User: The target is the Pathogenicity locus protein: MPTTGALRFTAPEREVLLATRGVGPKVVERLEQMGLHTLAALADADARDLLEQGARLSGSSCWKNSPQARAAIQAAIASALAHVDGTR
The starting nanobody, with both chains numbered sequentially, is: EVQLVESGGGLVQPGGSLRLSCAASGFIIREATMSWVRQAPGKGLEWIGRIRFFGRTDYNPSLQSLVTISRDNSKNTLYLQMNSLRAEDTATYYCARRRKTLRGEMFYWGQGTTVTVSS

Computed backbone of the complex, before any changes:
């Protein structure tokens, strides 16, 4: 099948995310598991929806209820928005 | 670069059904929040609903029993299924892509497709 089974952020996009305070490789991996693999898509996302979707896919509610996870997701969205808006 | 082309409009009988299409280019529809809006003659824009990147849909409560939004990611195409059409559903229907910016929201619109429900 030519369909890519696991899409990932590009290296430059990953660098933007990993440079974001509170955003580490696990947060990036969760975004990719949700099907978010571009900063453009992430910039448009609602943090609550991402927290709920991530918990649904992982089968654990601990992550979605974490203040650290909420802050990380909000920061990732903000970094993505700044990047895509700043580039054009 | 970004283009949205609506099609499938036309004349339909009251009580009938119609499916509108919106072919997208210049971006990947699966990665975007897409919306349908309409404008009846002499009226303002009325939001119909949206589909988010992960497939969740939200609808105008007054329309939710009559409409269904879907997409075919392999064709990069958004759909609006409308049922039980009435004369008041006569309008130009637009698909829209919302993009957030630091200053707010930016919308990209198609040219629209006209639906006329004859009575």
């Amino acid at each position: 099948m030519p369909t890519t089974g696991a899409l990932r952020f590009t290296a430059p996009e990953r660098e933007v995310l990993l440079a974001t305070r509170g955003v580490g490789p696990k947060v990036v991996e969760r975004l990719e598991q949700m099907g978010l693999h571009t900063l453009a898509a992430l910039a448009d996302a609602d943090a609550r929806d991402l927290l709920e979707q991530g918990a649904r896919l992982s089968g654990s509610s601990c992550w979605k209820n974490s203040p650290q996870a909420r802050a990380a997701i909000q920061a990732a969205i903000a970094s993505a928005l700044a990047h895509v808006d700043g580039t054009r | 670069e970004v283009q949205l082309v609506e099609s499938g409009g036309g004349l339909v009988q009251p009580g009938g059904s119609l499916r509108l299409s919106c072919a997208a280019s210049g971006f990947i529809i699966r990665e975007a929040t897409m919306s349908w809006v309409r404008q009846a003659p002499g009226k303002g824009l009325e939001w119909i609903g949206r589909i988010r990147f992960f497939g969740r849909t939200d609808y105008n409560p007054s329309l939710q029993s009559l409409v269904t939004i879907s997409r075919d990611n392999s064709k990069n195409t958004l759909y609006l299924q409308m049922n039980s059409l009435r004369a008041e559903d006569t309008a130009t229907y637009y698909c829209a892509r919302r993009r957030k910016t630091l200053r707010g929201e930016m919308f990209y619109w198609g040219q629209g497709t006209t639906v006329t429900v004859s009575s």

Model: The structures and binding effects discussed here are plausible, but they are predictions, not measurements.

User: Is the K100V variant a poorer binder of the target than the starting design?

Model: Yes, it is predicted to be poorer. Lys100, in the binder's CDR3, hydrogen-bonds to the backbone of target Ala43 and Ala45. It also rests against target Asp44 and bonds to it through its own backbone. The valine variant cannot be placed reliably, but a short hydrocarbon side chain could not replace lysine's hydrogen bonds. The starting design remains the running best.

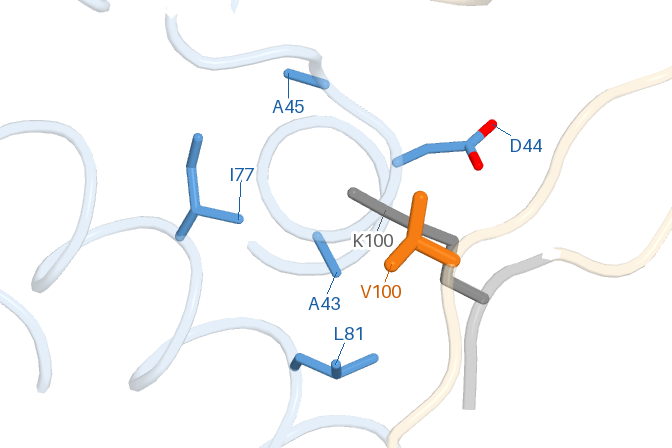
K100V, with the old side chain in gray, the new one in orange, and target residues including Ala43, Asp44 and Ala45 in blue. Each close-up shows one of several predicted models, with close polar atoms joined by dashes; the text goes by what most predictions agree on, which may be fewer bonds.

User: Tell me what R98V/R99Y does to affinity for the target.

Model: It raises predicted affinity, and this variant becomes the running best. In CDR3, Val98 gives up arginine's hydrogen bond to the backbone of target Asp44, while Tyr99 lies against target Arg88, which Arg99 only grazed. In CDR2, Phe54 gains contact with target Met34 and Leu50, and Arg52 trades a salt bridge with target Asp49 for packing against Asp46. The added packing may outweigh the lost polar bonds, but neither mutation can be credited alone.

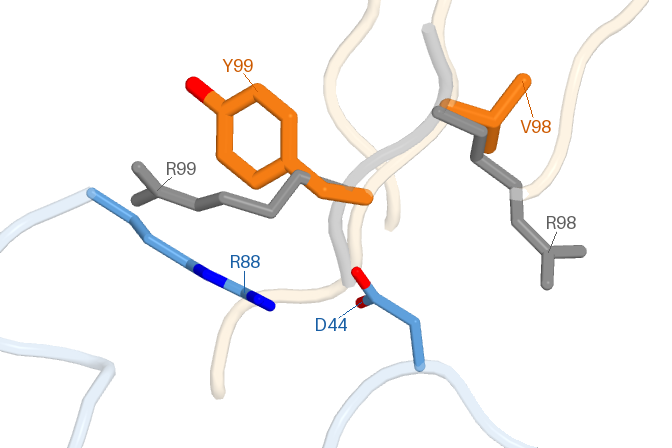
R98V/R99Y beside target Asp44 and Arg88.

User: Quick question: does F54L make the binder bind the target better?

Model: No, it is predicted to bind worse, so Phe54 stays. This CDR2 ring sits among target Met34, Leu36, Asp49, Leu50 and Gln53. Leucine is also hydrophobic, but may lack the broad, flat surface to cover that patch. This is an inference, since the variant has no dependable modelled position.

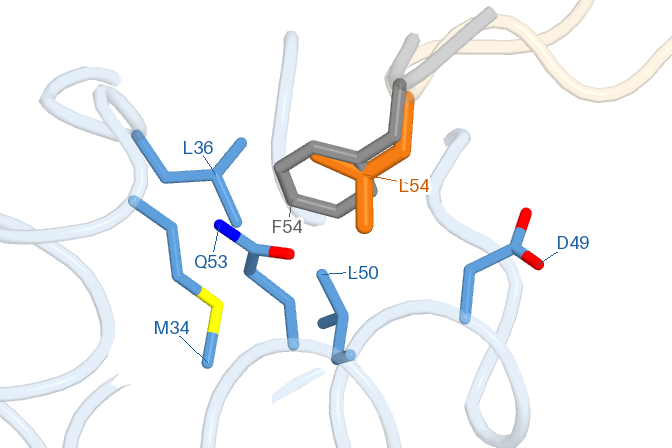
F54L with target Met34, Leu36, Asp49, Leu50 and Gln53.

User: If the binder carried T33S, would its binding get stronger?

Model: No, it would be expected to weaken instead. Thr33, in CDR1, only brushes target Asp44, and the serine variant's placement is uncertain. The contacts do not explain why losing a methyl group matters here. Thr33 is kept.

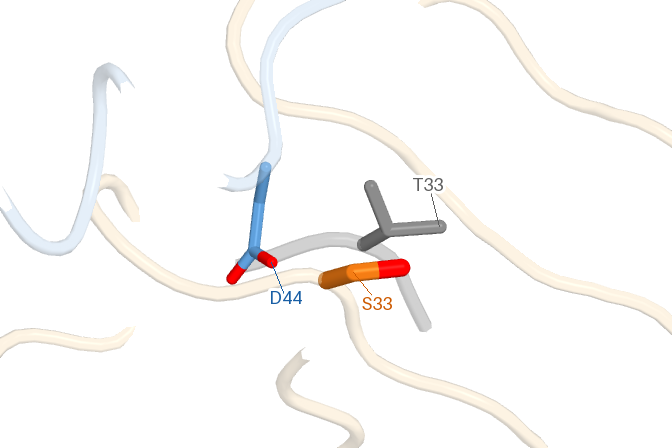
T33S near target Asp44.

User: Does Y99K make the binder–target association less stable?

Model: Yes, the predicted association becomes less stable, and Tyr99 stays. Its ring lies against target Arg88, a pairing that suits arginine's flat, charged end. Lysine removes the ring and could bring like charges together, although the model leaves its position unresolved.

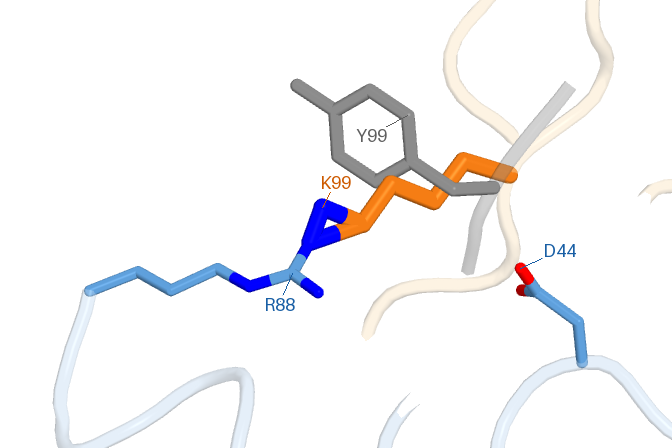
Y99K with target Asp44 and Arg88.

User: Does F53M reduce binding to the target?

Model: No, it increases predicted binding, and Met53 joins the running best. In CDR2, Phe53 touches target Gly35, Leu36 and Ala41. Methionine keeps Leu36 and exchanges the others for Ala45, while binder Glu31 gains a hydrogen bond to target His37. A flexible hydrophobic chain may fit between these target loops more easily than a rigid ring.

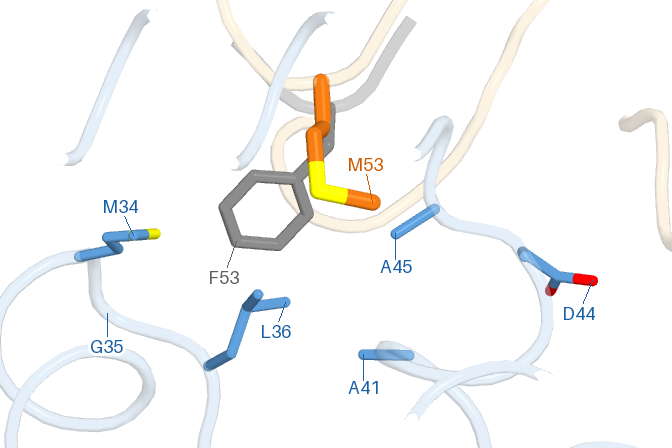
F53M among target Gly35, Leu36, Ala41 and Ala45.

User: Is the F54R variant a poorer binder than the running best?

Model: Yes, it is predicted to be far poorer, so Phe54 is retained. The ring covers target Met34, Asp49, Leu50 and Gln53, and no reliable arrangement emerges with arginine. Even with Asp49 nearby, placing a charge against methionine and leucine is probably costly.

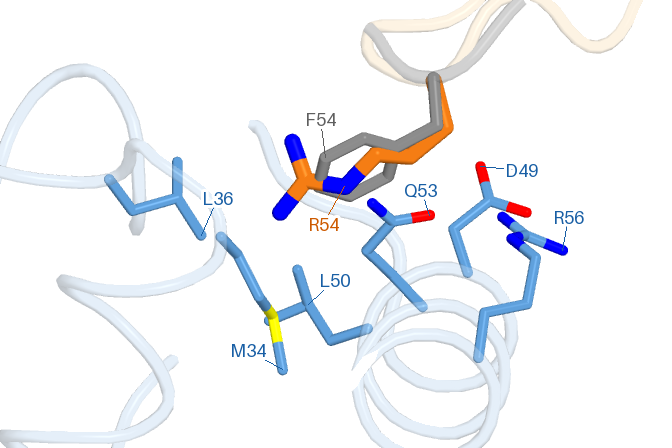
F54R laid onto the earlier design's pose, with target Met34, Asp49, Leu50, Gln53 and Arg56.

User: Tell me what K100L does to affinity.

Model: It lowers predicted affinity, and Lys100 stays. Leu100 preserves the hydrogen bonds from the binder's backbone to target Asp44 and Arg88. However, it loses lysine's bonds to the backbone of target Ala43 and Ala45, along with the packing against Asp44. Together with the valine result, this suggests that the site needs lysine's reach and amino group.

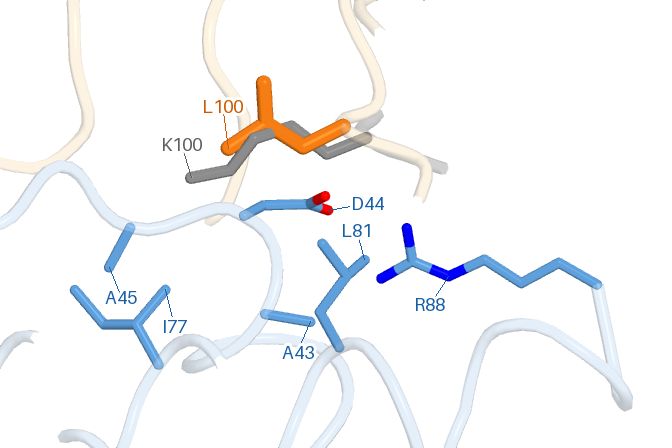
K100L with target Ala43, Asp44, Ala45 and Arg88.

User: Quick question: does T33K/T101Q make the binder bind better?

Model: No, it is predicted to bind worse, and neither mutation is kept. Lys33 forms a salt bridge with target Asp46, where threonine only skimmed Asp44. In CDR3, Gln101 stays as marginal as threonine near target Leu81 and Asp85, and also grazes Arg88. Binder Arg52 leaves target Asp46 for a salt bridge with Asp49, coming close to the positive Arg48. Repulsion might contribute, but the contacts neither settle the cause nor separate the mutations.

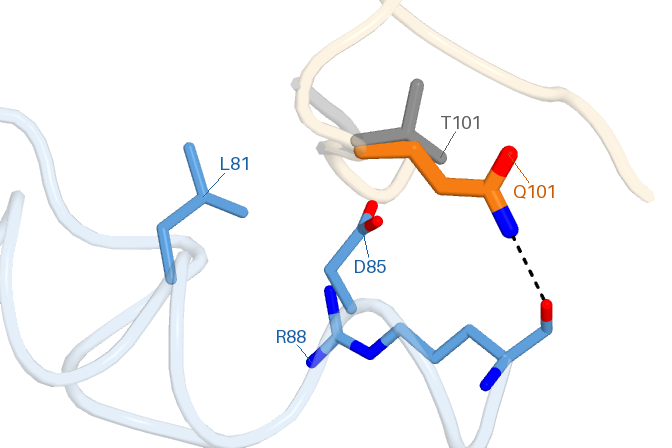
T101Q near target Leu81, Asp85 and Arg88.

User: If the binder carried R52K, would its binding get stronger?

Model: No, predicted binding would stay about the same. Binder Arg52 rests against target Asp46, and lysine forms a salt bridge with that same residue. Either long, positive side chain seems acceptable beside this acidic loop. The running best keeps Arg52.

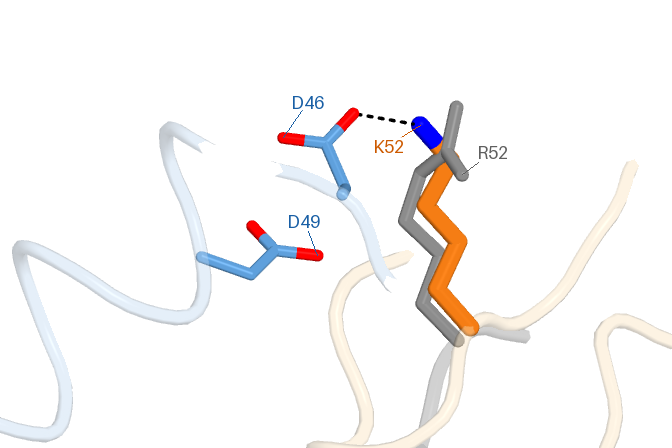
R52K beside target Asp46 and Asp49.

User: Does V98R make the association less stable?

Model: No, the modelled association becomes more stable, giving a new running best. Val98 hardly reaches target Asp44, whereas the restored arginine bonds to its backbone and forms a salt bridge with target Asp46. Binder Arg52 shifts from Asp46 to a salt bridge with target Asp49.

These gains apparently outweigh losing the bond from binder Glu31 to target His37 and bringing binder Arg50 and Arg52 near target Arg88's fellow positive residue, Arg48. The result also suggests that the earlier paired mutation succeeded despite its valine.

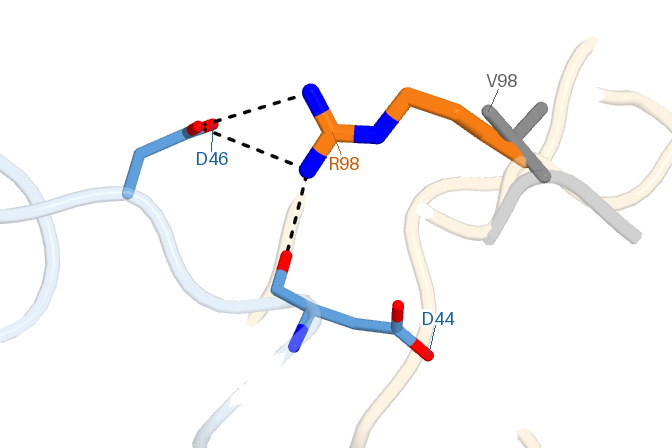
V98R with target Asp44 and Asp46.

User: Does R30W reduce binding to the target?

Model: No, it increases computed binding, and Trp30 is carried forward. In CDR1, Arg30 makes only glancing contact with target Met34 and Gly35. Tryptophan settles against Gly35 and Leu36 in the target loop. Glycine leaves the backbone accessible and leucine offers a hydrophobic surface, which plausibly suits a broad ring.

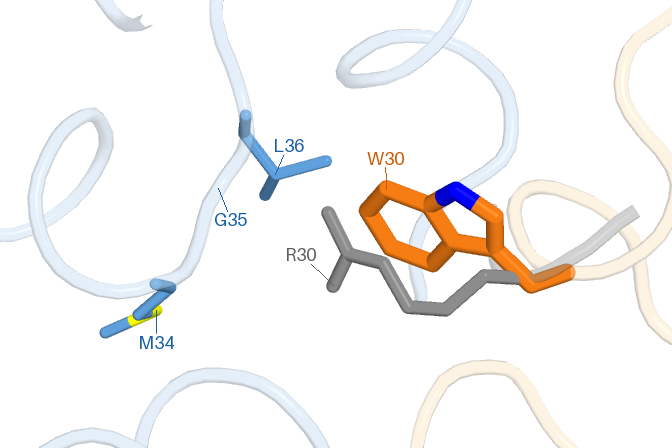
R30W beside target Met34, Gly35 and Leu36.

User: Is the F54Y variant a poorer binder than the running best?

Model: No, it is predicted to be about equivalent. Tyr54 preserves the ring's contacts with target Met34, Asp49, Leu50 and Gln53 and adds a hydrogen bond to the Met34 backbone. Binder Trp30 loses contact with target Leu36, perhaps offsetting that gain. Phe54 stays, though either aromatic side chain appears to fit.

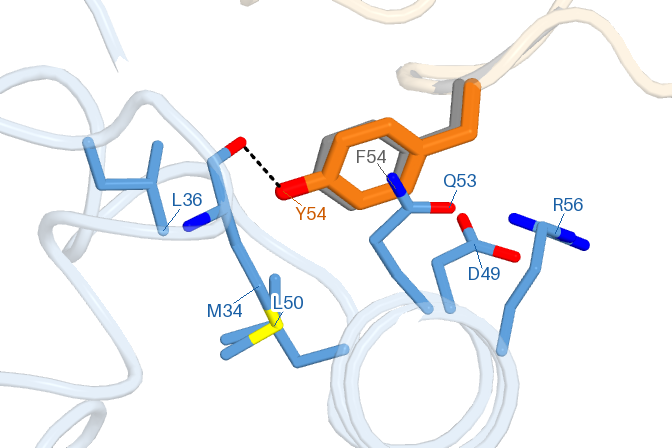
F54Y with target Met34, Leu36, Asp49, Leu50 and Gln53.

User: Tell me what E31D does to affinity.

Model: It lowers predicted affinity, so Glu31 remains. Both acidic side chains touch target Ala41 from CDR1, but with aspartate, neighbouring Trp30 no longer lies against target Leu36. The shorter side chain may change how the binder's loop sits.

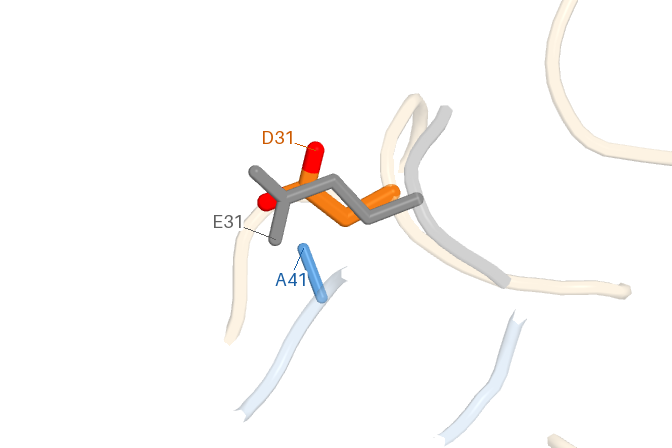
E31D next to target Ala41.

User: Quick question: does F54L/F107Y make the binder bind better?

Model: No, it is predicted to bind far worse, and both mutations are dropped. Binder Phe54 contacts target Met34, Asp49, Leu50 and Gln53, while Phe107, in CDR3, has no consistent target contact. The variant cannot be positioned with confidence. Losing the ring at 54 is a likely contributor, given the earlier leucine result, but Tyr107's share is unknown.

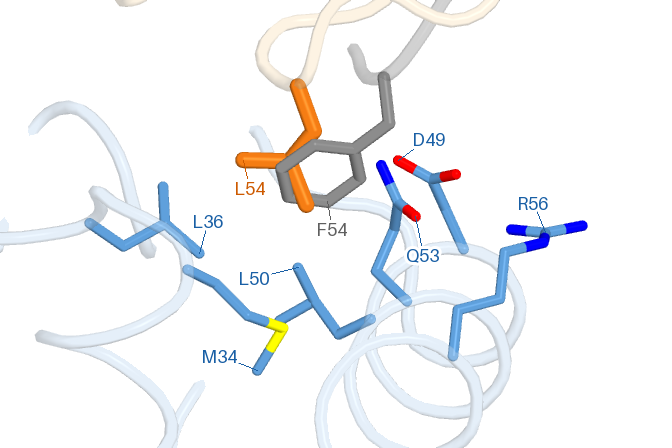
F54L among target Met34, Leu36, Asp49, Leu50 and Gln53.

User: If the binder carried R98P, would its binding get stronger?

Model: No, it would be expected to weaken sharply, so Arg98 stays. Proline makes no lasting target contact, losing both the bond to the Asp44 backbone and the salt bridge with Asp46. Binder Trp30 also lifts off target Gly35 and Leu36. Binder Glu31 regains its bond to target His37, and binder Arg50 no longer crowds target Arg48, but this evidently does not compensate. Proline's constrained backbone may also reshape CDR3.

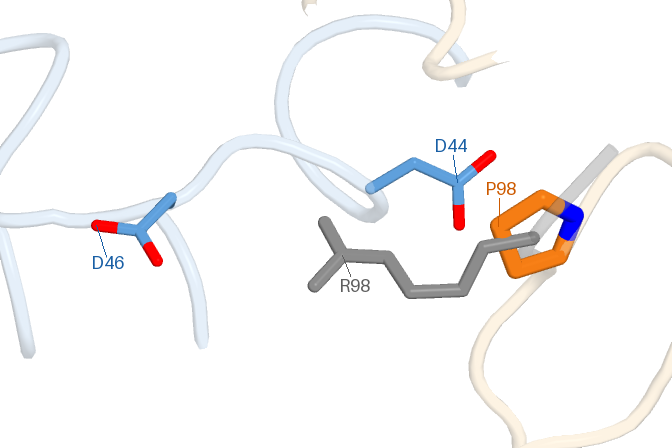
R98P with target Asp44 and Asp46.

User: Which design is best overall?

Model: The best carries R30W/F53M/R99Y relative to the start: EVQLVESGGGLVQPGGSLRLSCAASGFIIWEATMSWVRQAPGKGLEWIGRIRMFGRTDYNPSLQSLVTISRDNSKNTLYLQMNSLRAEDTATYYCARRYKTLRGEMFYWGQGTTVTVSS

It is predicted to bind far better than the starting nanobody, with moderate confidence in the modelled interface.

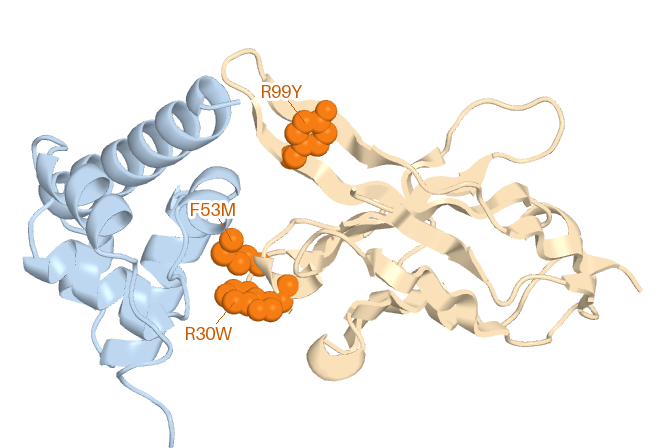
The final complex, with the target in pale blue, the binder in pale orange, and the side chains changed by R30W/F53M/R99Y as orange spheres.

User: What does this target want from a binder?

Model: The predictions favor hydrophobic packing around target Met34, Leu36 and Leu50. On the binder, that means tryptophan at 30, flexible methionine at 53, and phenylalanine or tyrosine at 54.

Along target Asp44, Asp46 and Asp49, they favor long, positive side chains: arginine at 98 and lysine at 100, which also bond to the target's backbone, and arginine or lysine at 52. Binder Arg97 pairs with target Asp44, binder Arg56 pairs with target Glu52, and binder Leu102 rests against target Leu81 and Asp85, though no variant tests these. Tyrosine is preferred to lysine at 99, even though its packing against target Arg88 is not evident in the final model.

The predictions argue against leucine or arginine at 54, valine or leucine at 100, valine and especially proline at 98, and trimming Glu31 or Thr33. An extra hydrogen bond or salt bridge does not reliably improve predicted binding, so each needs weighing against what changes around it.